Antibody Fv edits against an Agromyces HMA domain-containing protein

The target is an HMA domain-containing protein from Agromyces, or possibly one domain of it: MCGGGGHGAASETVFRDGTGSSGAPRARARVLAELPDAVVAEYDLTGLTCDNCVRHVTEEFVSLDGVQTVDVRLVVGGVSTVRVKADELLDPTAVAAAVDEAGYVLA

The starting Fv, numbered sequentially along each chain, is: VH: EVQLEESGPELVKPGASVKISCKASGYNISYYDMNWLRQKPGQGLEWIGWVLSDWTSYNEKFKDKATLTADTSSSIVYMHLSSLTSDDNAVYFCTRSNSNNALSYWGEGTLLTVSS VL: DILMTQTPLSLPVSLGDQASISCRSSQSVSSKKGKIFLEWYLQKPGQSPTLLIYKGSNRASGVPDRFSGSGSGTDFTLKISRVEAEDLGVYYCFQTLFSPYTFGAGTKLEVK

The predicted pose of the binder on its target:
Amino acid sequence: MCGGGGHGAASETVFRDGTGSSGAPRARARVLAELPDAVVAEYDLTGLTCDNCVRHVTEEFVSLDGVQTVDVRLVVGGVSTVRVKADELLDPTAVAAAVDEAGYVLA
Amino acid sequence: EVQLEESGPELVKPGASVKISCKASGYNISYYDMNWLRQKPGQGLEWIGWVLSDWTSYNEKFKDKATLTADTSSSIVYMHLSSLTSDDNAVYFCTRSNSNNALSYWGEGTLLTVSS
Amino acid sequence: DILMTQTPLSLPVSLGDQASISCRSSQSVSSKKGKIFLEWYLQKPGQSPTLLIYKGSNRASGVPDRFSGSGSGTDFTLKISRVEAEDLGVYYCFQTLFSPYTFGAGTKLEVK
């Protein structure tokens, strides 16, 4: 249920930062820290329901260029957070694509 | 030179709490995660969690046992362990990640003994 | 939680022998793009652990070239080409891809 149901239910990008006129969805990052060798940022997601959801999100985020670590705080039925430590702030469109590939929705 | 100095051995009674410290020198503790590990007598290593400034990540196993905090002004990281039992008898290590996110700097460990 | 299974748990050797230690994970600790989240540590008796290998195969600073790490996905190996007395102790593999980060149970390298 979690992997299959959550994946299918959350496959659409529901947030539109000008998609009707400007194109691809963009993820909003909450920048927590700028470190000498990294940037730490968080992304809010919905649709995560179990550990398989956490695993899928982790796999997509760690595959993005420059990602060092990923830490997911699961909130079933609410807004979960993905904390990313990366060489530099991630490309917002790449993050939006990764969330869509994982089958979830940016909050 | 990066150095991590842990507080000394603790002998406490069951039900008590303890606060173990890790004083860091040679770098700014706001820049690198400080990790804590547990090693019970004759056993392997367990990851407890990490702290970076106000941010923490915990092994779910320890979320009701351990609280990690950092005092950047004093360059000390703390681990508070609550409701101690003999199951908490162990050496506790603080360890800092390097730029490759591997654990390359280690404290000497703090021996915790909970005696009945 | 990712289970890290090390074999053997005890590895008796003669000094000068080659040693080989296996670490298997219950799920891949490599990303789809080939990033490896697997490290090896040595803990000598009475001491704190020290980093040997990071990202599966990279030797940490100061680690002799007789140590080598290999593998990907779920199957990793640490080899010591010629065991010296200073290599004795317990070896741990450690994954940092999925929280909680987990260690293997350790492999004790000891003299026959």
């Amino acid at each position: 249920m979690c992997g299959g149901g959550g994946h299918g239910a959350a496959s659409e990008t529901v947030f539109r930062d000008g998609t009707g006129s400007s194109g691809a969805p963009r993820a909003r990052a909450r920048v927590l820290a700028e470190l000498p060798d990294a940037v730490v940022a968080e992304y809010d997601l919905t649709g995560l329901t179990c550990d398989n959801c956490v695993r899928h999100v982790t796999e997509e985020f760690v595959s993005l260029d420059g990602v060092q670590t990923v830490d997911v705080r699961l909130v079933v039925g609410g807004v979960s957070t993905v904390r990313v430590k990366a060489d530099e702030l991630l490309d917002p469109t790449a993050v939006a694509a990764a969330v869509d590939e994982a089958g979830y929705v940016l909050a | 030179e990066v150095q991590l100095e842990e507080s000394g051995p603790e002998l406490v009674k069951p039900g008590a709490s303890v606060k173990i410290s890790c004083k860091a020198s040679g770098y700014n503790i706001s820049y690198y995660d400080m990790n804590w590990l547990r090693q019970k007598p004759g056993q392997g290593l367990e990851w407890i969690g990490w702290v970076l400034s106000d941010w923490t990540s915990y092994n779910e196993k320890f979320k009701d046992k351990a609280t990690l905090t950092a005092d950047t002004s004093s360059s000390i990281v703390y681990m508070h362990l609550s409701s101690l039992t003999s199951d908490d008898n162990a050496v506790y290590f603080c360890t800092r990640s390097n730029s490759n996110n591997a654990l390359s700097y280690w404290g000497e460990g703090t021996l915790l003994t909970v005696s009945s | 939680d990712i289970l890290m299974t090390q074999t053997p748990l005890s590895l008796p050797v003669s000094l000068g022998d080659q040693a080989s230690i296996s670490c298997r994970s219950s799920q891949s600790v490599s990303s789809k793009k080939g990033k490896i989240f697997l490290e090896w540590y040595l803990q000598k008796p009475g001491q704190s652990p020290t980093l040997l290998i990071y990202k599966g195969s990279n030797r940490a600073s100061g680690v002799p070239d007789r140590f080598s790490g290999s593998g990907s996905g779920t199957d990793f190996t640490l080899k010591i080409s010629r065991v010296e007395a200073e290599d004795l102790g317990v070896y741990y593999c450690f994954q940092t891809l999925f929280s909680p980060y987990t260690f293997g149970a350790g492999t004790k390298l000891e003299v026959k």

All structures and binding effects here are computed rather than measured, so they may be mistaken.

The first mutant combines VH T56L with VL K33N, and the pair leaves the Fv a stronger predicted binder. In CDR-H2, T56 only grazes target D71 and R83, whereas L56 makes a backbone hydrogen bond to target R73. In CDR-L1, K33 rests against target S63, in a helix, and N33 keeps that contact while adding a hydrogen bond to the S63 backbone. A short amide is well suited to such a bond, but either edit could account for the gain. Both enter the working design.

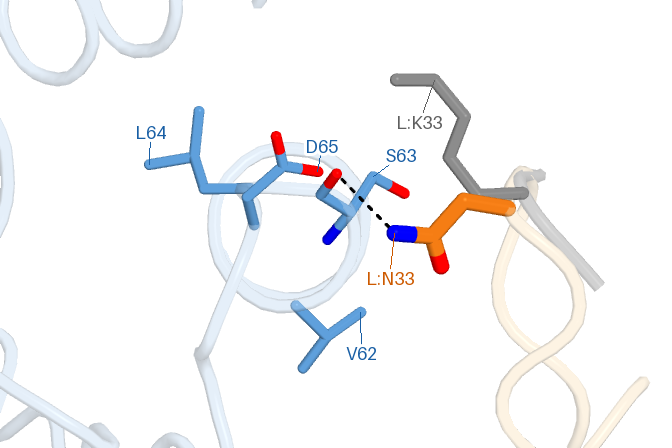
VL K33N near target V62, S63, L64 and D65, with the old side chain gray, the new one orange and the target's residues blue. These views use one predicted model apiece and draw its polar contacts as dashes; a bond that most other predictions lack is treated as absent in the text.

Predicted binding under VH S99N is severely impaired. This CDR-H3 serine lies against D37 in a target loop, and asparagine adds a hydrogen bond to that contact. Elsewhere, VH Y31 trades target P36 for L35, while VH W50 and W55 pick up target D71 and R73. These contacts do not explain so large a loss, though the larger side chain may unsettle the neighboring loops. The serine stays.

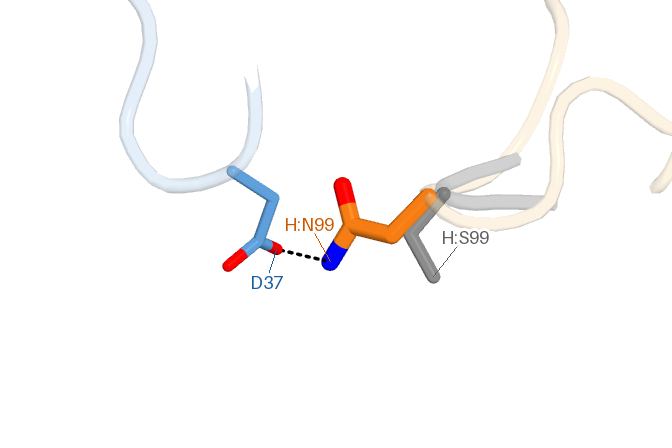
VH S99N beside target D37.

With VH Y32K and VH W55F together, the Fv is expected to bind more loosely than the working design. In CDR-H1, K32 turns the tyrosine's faint contact with target D37 into a salt bridge. In CDR-H2, F55 keeps the tryptophan's contact with target L32 and also meets target R83. However, VH S99 loses target D37 and VH N101 loses its hydrogen bond to target Q68, so the new charge pair may come at the expense of CDR-H3. Neither edit can be blamed separately, and both are dropped.

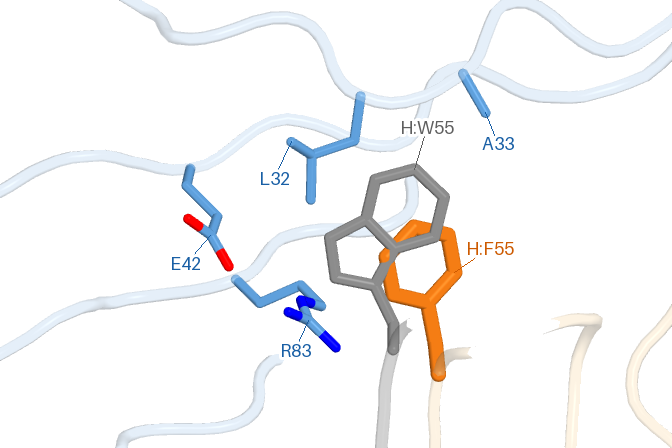
VH W55F with target L32, A33, E42 and R83.

VL K35P with VL F37A leaves the Fv a far weaker predicted binder. In the working design, these CDR-L1 residues grip the end of the target helix: K35 hydrogen bonds to the backbone of target V62, L64 and V67, and F37 covers V62. Lysine's positive tip suits the exposed carbonyls where a helix ends. Proline cannot donate those bonds, and alanine offers little surface. The mutant has no reliably modelled pose, so the cost cannot be divided between the edits, and neither is kept.

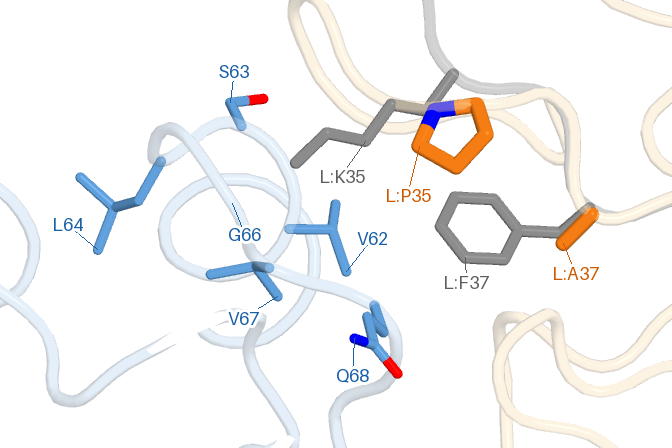
VL K35P and F37A laid onto the earlier design's pose, with target V62, S63, L64, G66, V67 and Q68.

Computed binding under VH Y31H is improved. Both tyrosine and histidine set a ring against target P36 from CDR-H1, and the only new contact is between VH W50 and target D71. The smaller ring may fit this target loop more comfortably, but the contacts give no clear reason. H31 joins the working design.

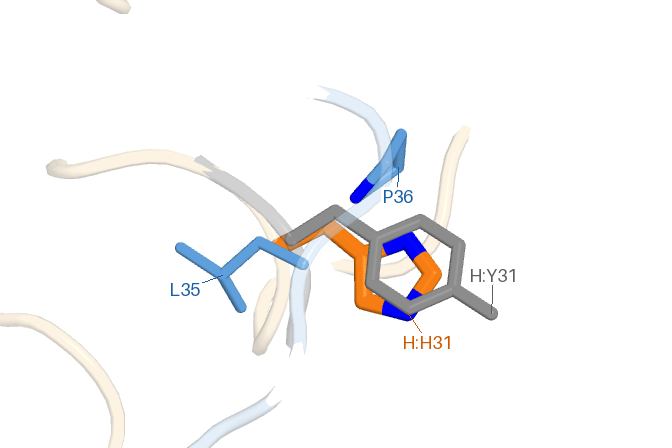
VH Y31H beside target L35 and P36.

As for VH D33E, this mutant is predicted to bind more tightly. The CDR-H1 aspartate has no stable contact with the target, while glutamate forms a salt bridge with K85 on a target strand. The charge is unchanged, so the likely benefit is reach, with one extra methylene bringing the carboxylate to the lysine. E33 is carried forward.

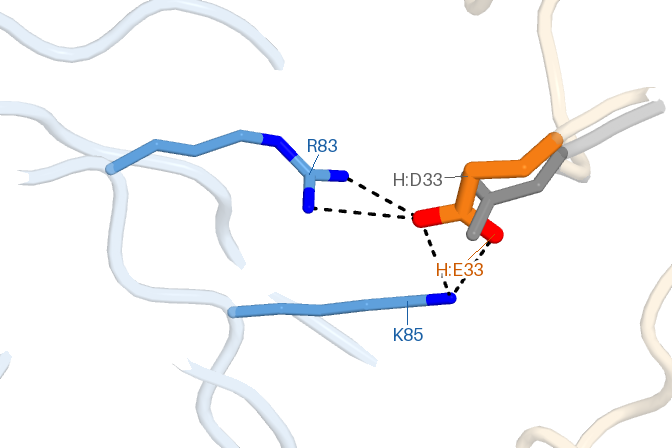
VH D33E with target R83 and K85.

VL N33L leaves the Fv a weaker binder in the prediction. Leucine still touches target S63, but its side chain cannot hydrogen bond to the backbone there. VH N101 also loses target Q68, T69 and K85, and new contacts from VH Y32 and W55 apparently fail to compensate. A hydrophobic group here seems to affect how the whole Fv sits. The working design keeps N33.

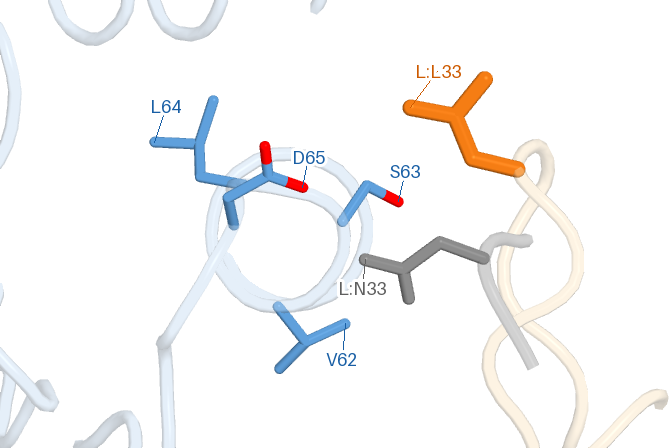
VL N33L near target V62, S63, L64 and D65.

Modelled binding under VL N33T is roughly preserved. Threonine stays against target S63 without the hydrogen bond to its backbone, and VL K32 loses a backbone hydrogen bond to the same residue. The asparagine's bond therefore looks dispensable, and its loss alone is unlikely to explain the leucine result. Being small and polar may matter more. With no clear gain, N33 remains.

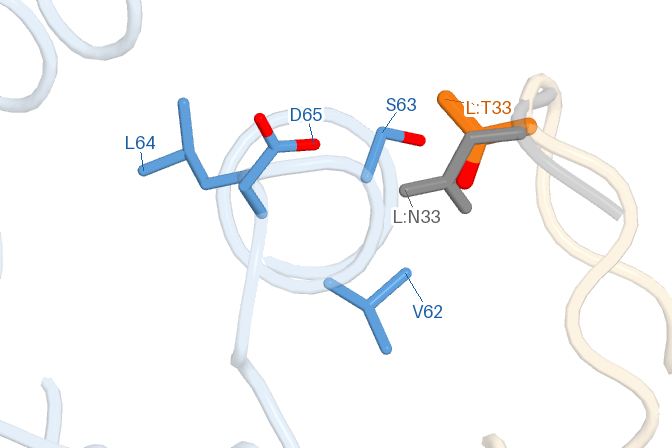
VL N33T near target V62, S63, L64 and D65.

With VL F37G, the Fv is expected to hold the target more loosely. Removing the ring ends this position's contact with target V62, and the pose shifts. VH N101 gives up target Q68, T69 and K85, while VH E33 and W50 move onto T69. The phenylalanine probably both covers a hydrophobic spot and helps set the docking angle, and it is retained.

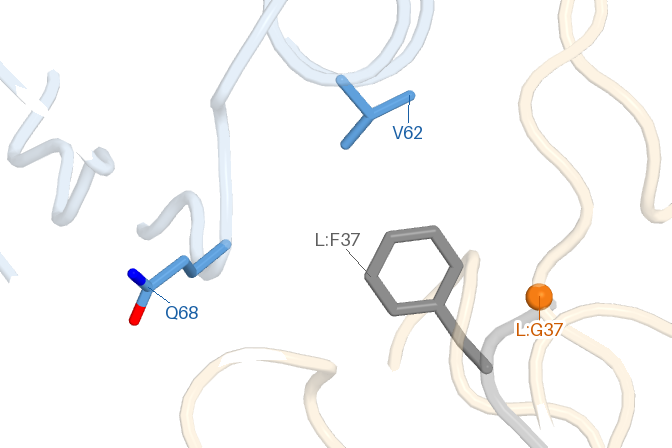
VL F37G with target V62 and Q68.

VL F98L leaves the Fv a weaker predicted binder. The CDR-L3 phenylalanine spans target R55, T58 and E59 along the helix, whereas leucine reaches only R55 and T58. VH N101 again loses its contacts as VH E33 and W50 meet target T69. A broad ring seems to cover this helix face better than a branched aliphatic group, so F98 stays.

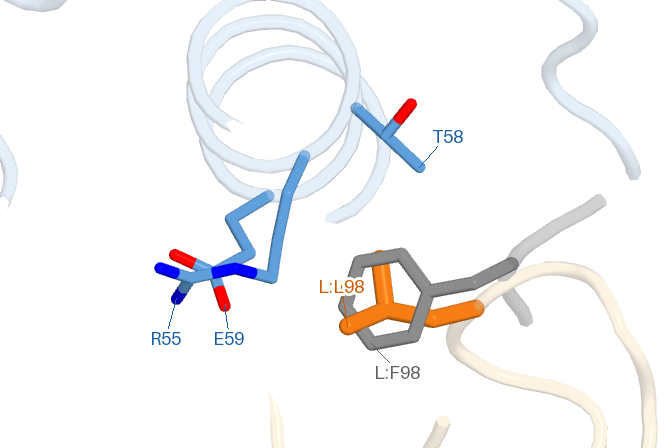
VL F98L against target R55, T58 and E59.

Predicted binding under VH S57A is essentially preserved. The CDR-H2 serine hydrogen bonds to target D71, which alanine merely brushes, and VH N101 gains some packing against target K85. The serine's bond may be worth little, as is common when water can take a hydroxyl's place. The working design is unchanged.

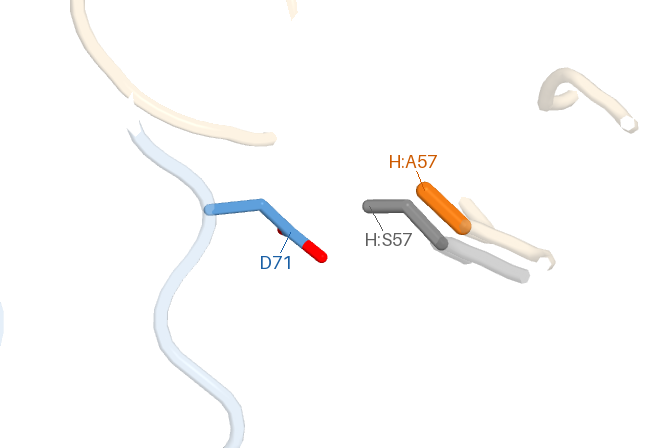
VH S57A beside target D71.

As for VL F37L, the mutant is computed to bind more loosely. Leucine keeps the contact with target V62, yet VH N101 loses target Q68, T69 and K85, just as it does with glycine here. New hydrogen bonds from VH H31, Y32 and E33 do not rescue it. Touching V62 appears insufficient without the size or flat shape of the ring, and F37 is kept.

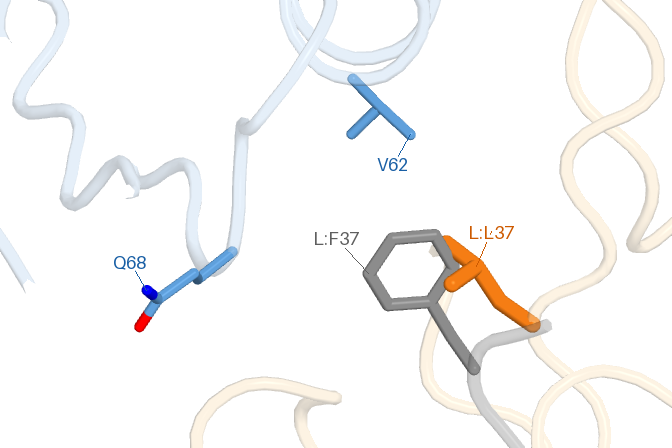
VL F37L with target V62 and Q68.

VL N33R leaves the Fv a weaker binder by prediction. Arginine lies against target S63 without the backbone hydrogen bond and forms no salt bridge. VH N101 again loses its partners while CDR-H1 gains hydrogen bonds. Since leucine also fares worse and threonine holds level, the position seems to prefer a compact polar residue. N33 stays.

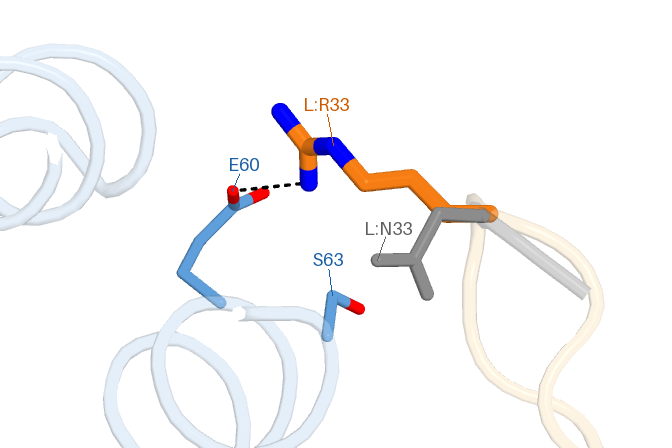
VL N33R with target E60 and S63, the old binder laid onto the new pose.

Modelled binding under VH W55Q is improved. Tryptophan leans on target L32 and R83, both in strands. Glutamine keeps the L32 contact and hydrogen bonds to R83. This mixed surface plausibly suits a side chain with a short nonpolar stem for the leucine and an amide oxygen for the arginine. Q55 enters the working design.

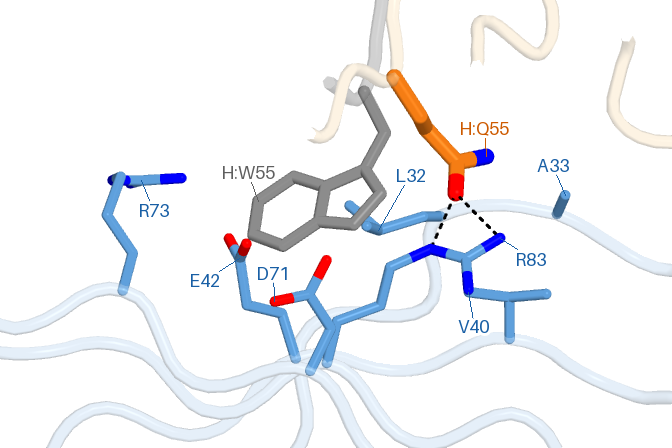
VH W55Q among target L32, A33, V40, E42, D71, R73 and R83.

With VH S30N, the Fv is expected to bind about as tightly as the working design. Serine and asparagine alike only skim target L35 from the edge of CDR-H1, which probably leaves little to gain or lose. The edit is not adopted.

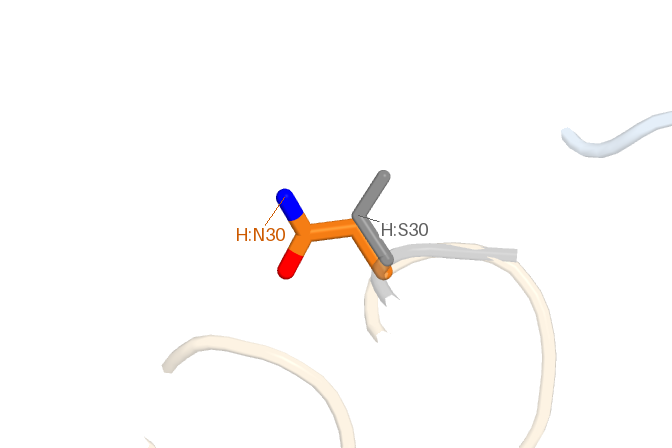
VH S30N, with no target residue close enough to be drawn.

VL S99N leaves the Fv about as good a binder in the prediction. Either residue at this CDR-L3 position has only marginal contact with target D71. Nearby VL L97 gains a contact with target T58, to no evident benefit, and the serine remains.

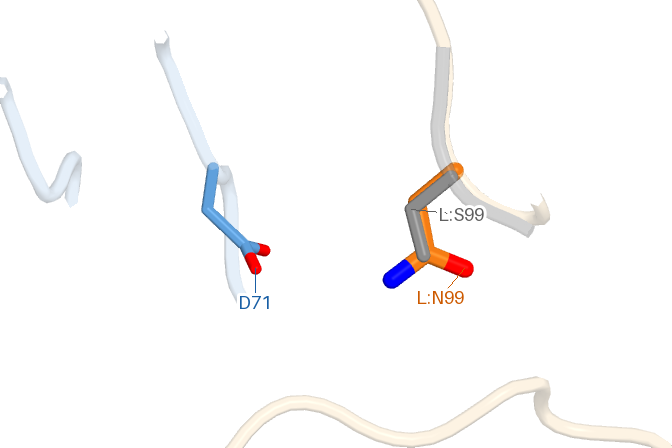
VL S99N near target D71.

Computed binding under VH L52P with VH N101Y is severely impaired. In the working design, L52 in CDR-H2 rests on target L35, while N101 in CDR-H3 hydrogen bonds to target Q68 and K85 and lies against T69. The mutant yields no dependable pose. Proline could distort CDR-H2, and tyrosine could be too bulky for the asparagine's polar niche, but the pair does not separate these possibilities. Both edits are discarded.

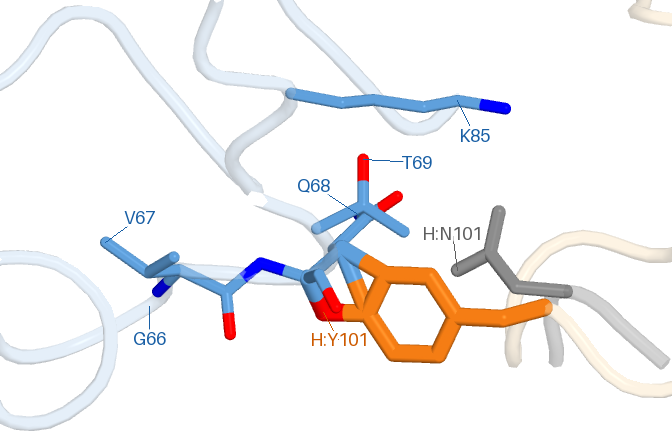
VH N101Y with target G66, V67, Q68, T69 and K85.

As for VL L97P, the mutant is predicted to bind more loosely. The CDR-L3 leucine makes a hydrophobic contact with target V62, whereas proline only grazes target T58, V62 and V70. The shorter reach probably costs packing, and the constrained backbone may also alter the loop. L97 is retained.

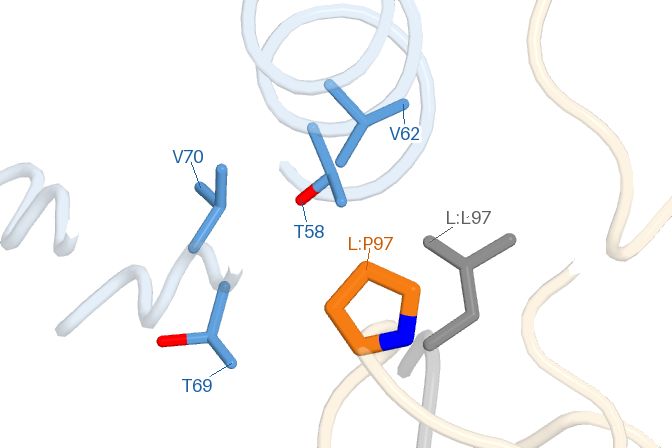
VL L97P with target T58, V62, T69 and V70.

The best design overall carries VH Y31H, D33E, W55Q and T56L with VL K33N. It has a confidently modelled interface and is predicted to bind far better than the starting Fv: VH: EVQLEESGPELVKPGASVKISCKASGYNISHYEMNWLRQKPGQGLEWIGWVLSDQLSYNEKFKDKATLTADTSSSIVYMHLSSLTSDDNAVYFCTRSNSNNALSYWGEGTLLTVSS VL: DILMTQTPLSLPVSLGDQASISCRSSQSVSSKNGKIFLEWYLQKPGQSPTLLIYKGSNRASGVPDRFSGSGSGTDFTLKISRVEAEDLGVYYCFQTLFSPYTFGAGTKLEVK

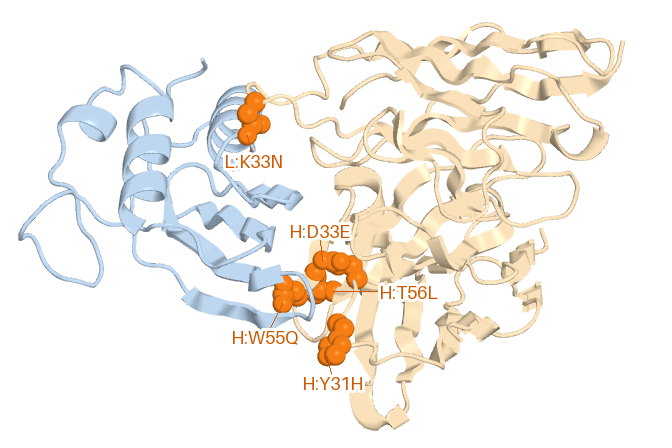
The final complex, with the target pale blue, the binder pale orange and the side chains that differ from the start shown as orange spheres.

Against the target helix, the predictions favor substantial hydrophobic side chains from VL: F37 and L97 on target V62, and F98 across target R55, T58 and E59. They also favor a small polar residue, asparagine or threonine, at VL position 33 beside target S63. VL K35 bonds to the backbone at the helix end and VL K32 pairs with target E60, though neither is tested alone.

Against the target strands, the predictions favor polar VH side chains with enough reach. VH E33 forms salt bridges with target R83 and K85 in the final model, and VH Q55 hydrogen bonds to R83. VH N101 looks worth protecting, since its contacts with target Q68, T69 and K85 vanish in several weaker mutants, although that link is only a correlation. Along the target loop, histidine at VH position 31 suits P36 and serine at VH position 99 suits D37. VH S30, VH S57 and VL S99 each tolerate the modest change tried.

The predictions argue against shrinking the VL aromatics, putting leucine or arginine at VL position 33, and introducing proline at VL position 97. They also discourage trusting a new polar contact for its own sake, since the added bonds to target D37 all appear in designs predicted to bind less well.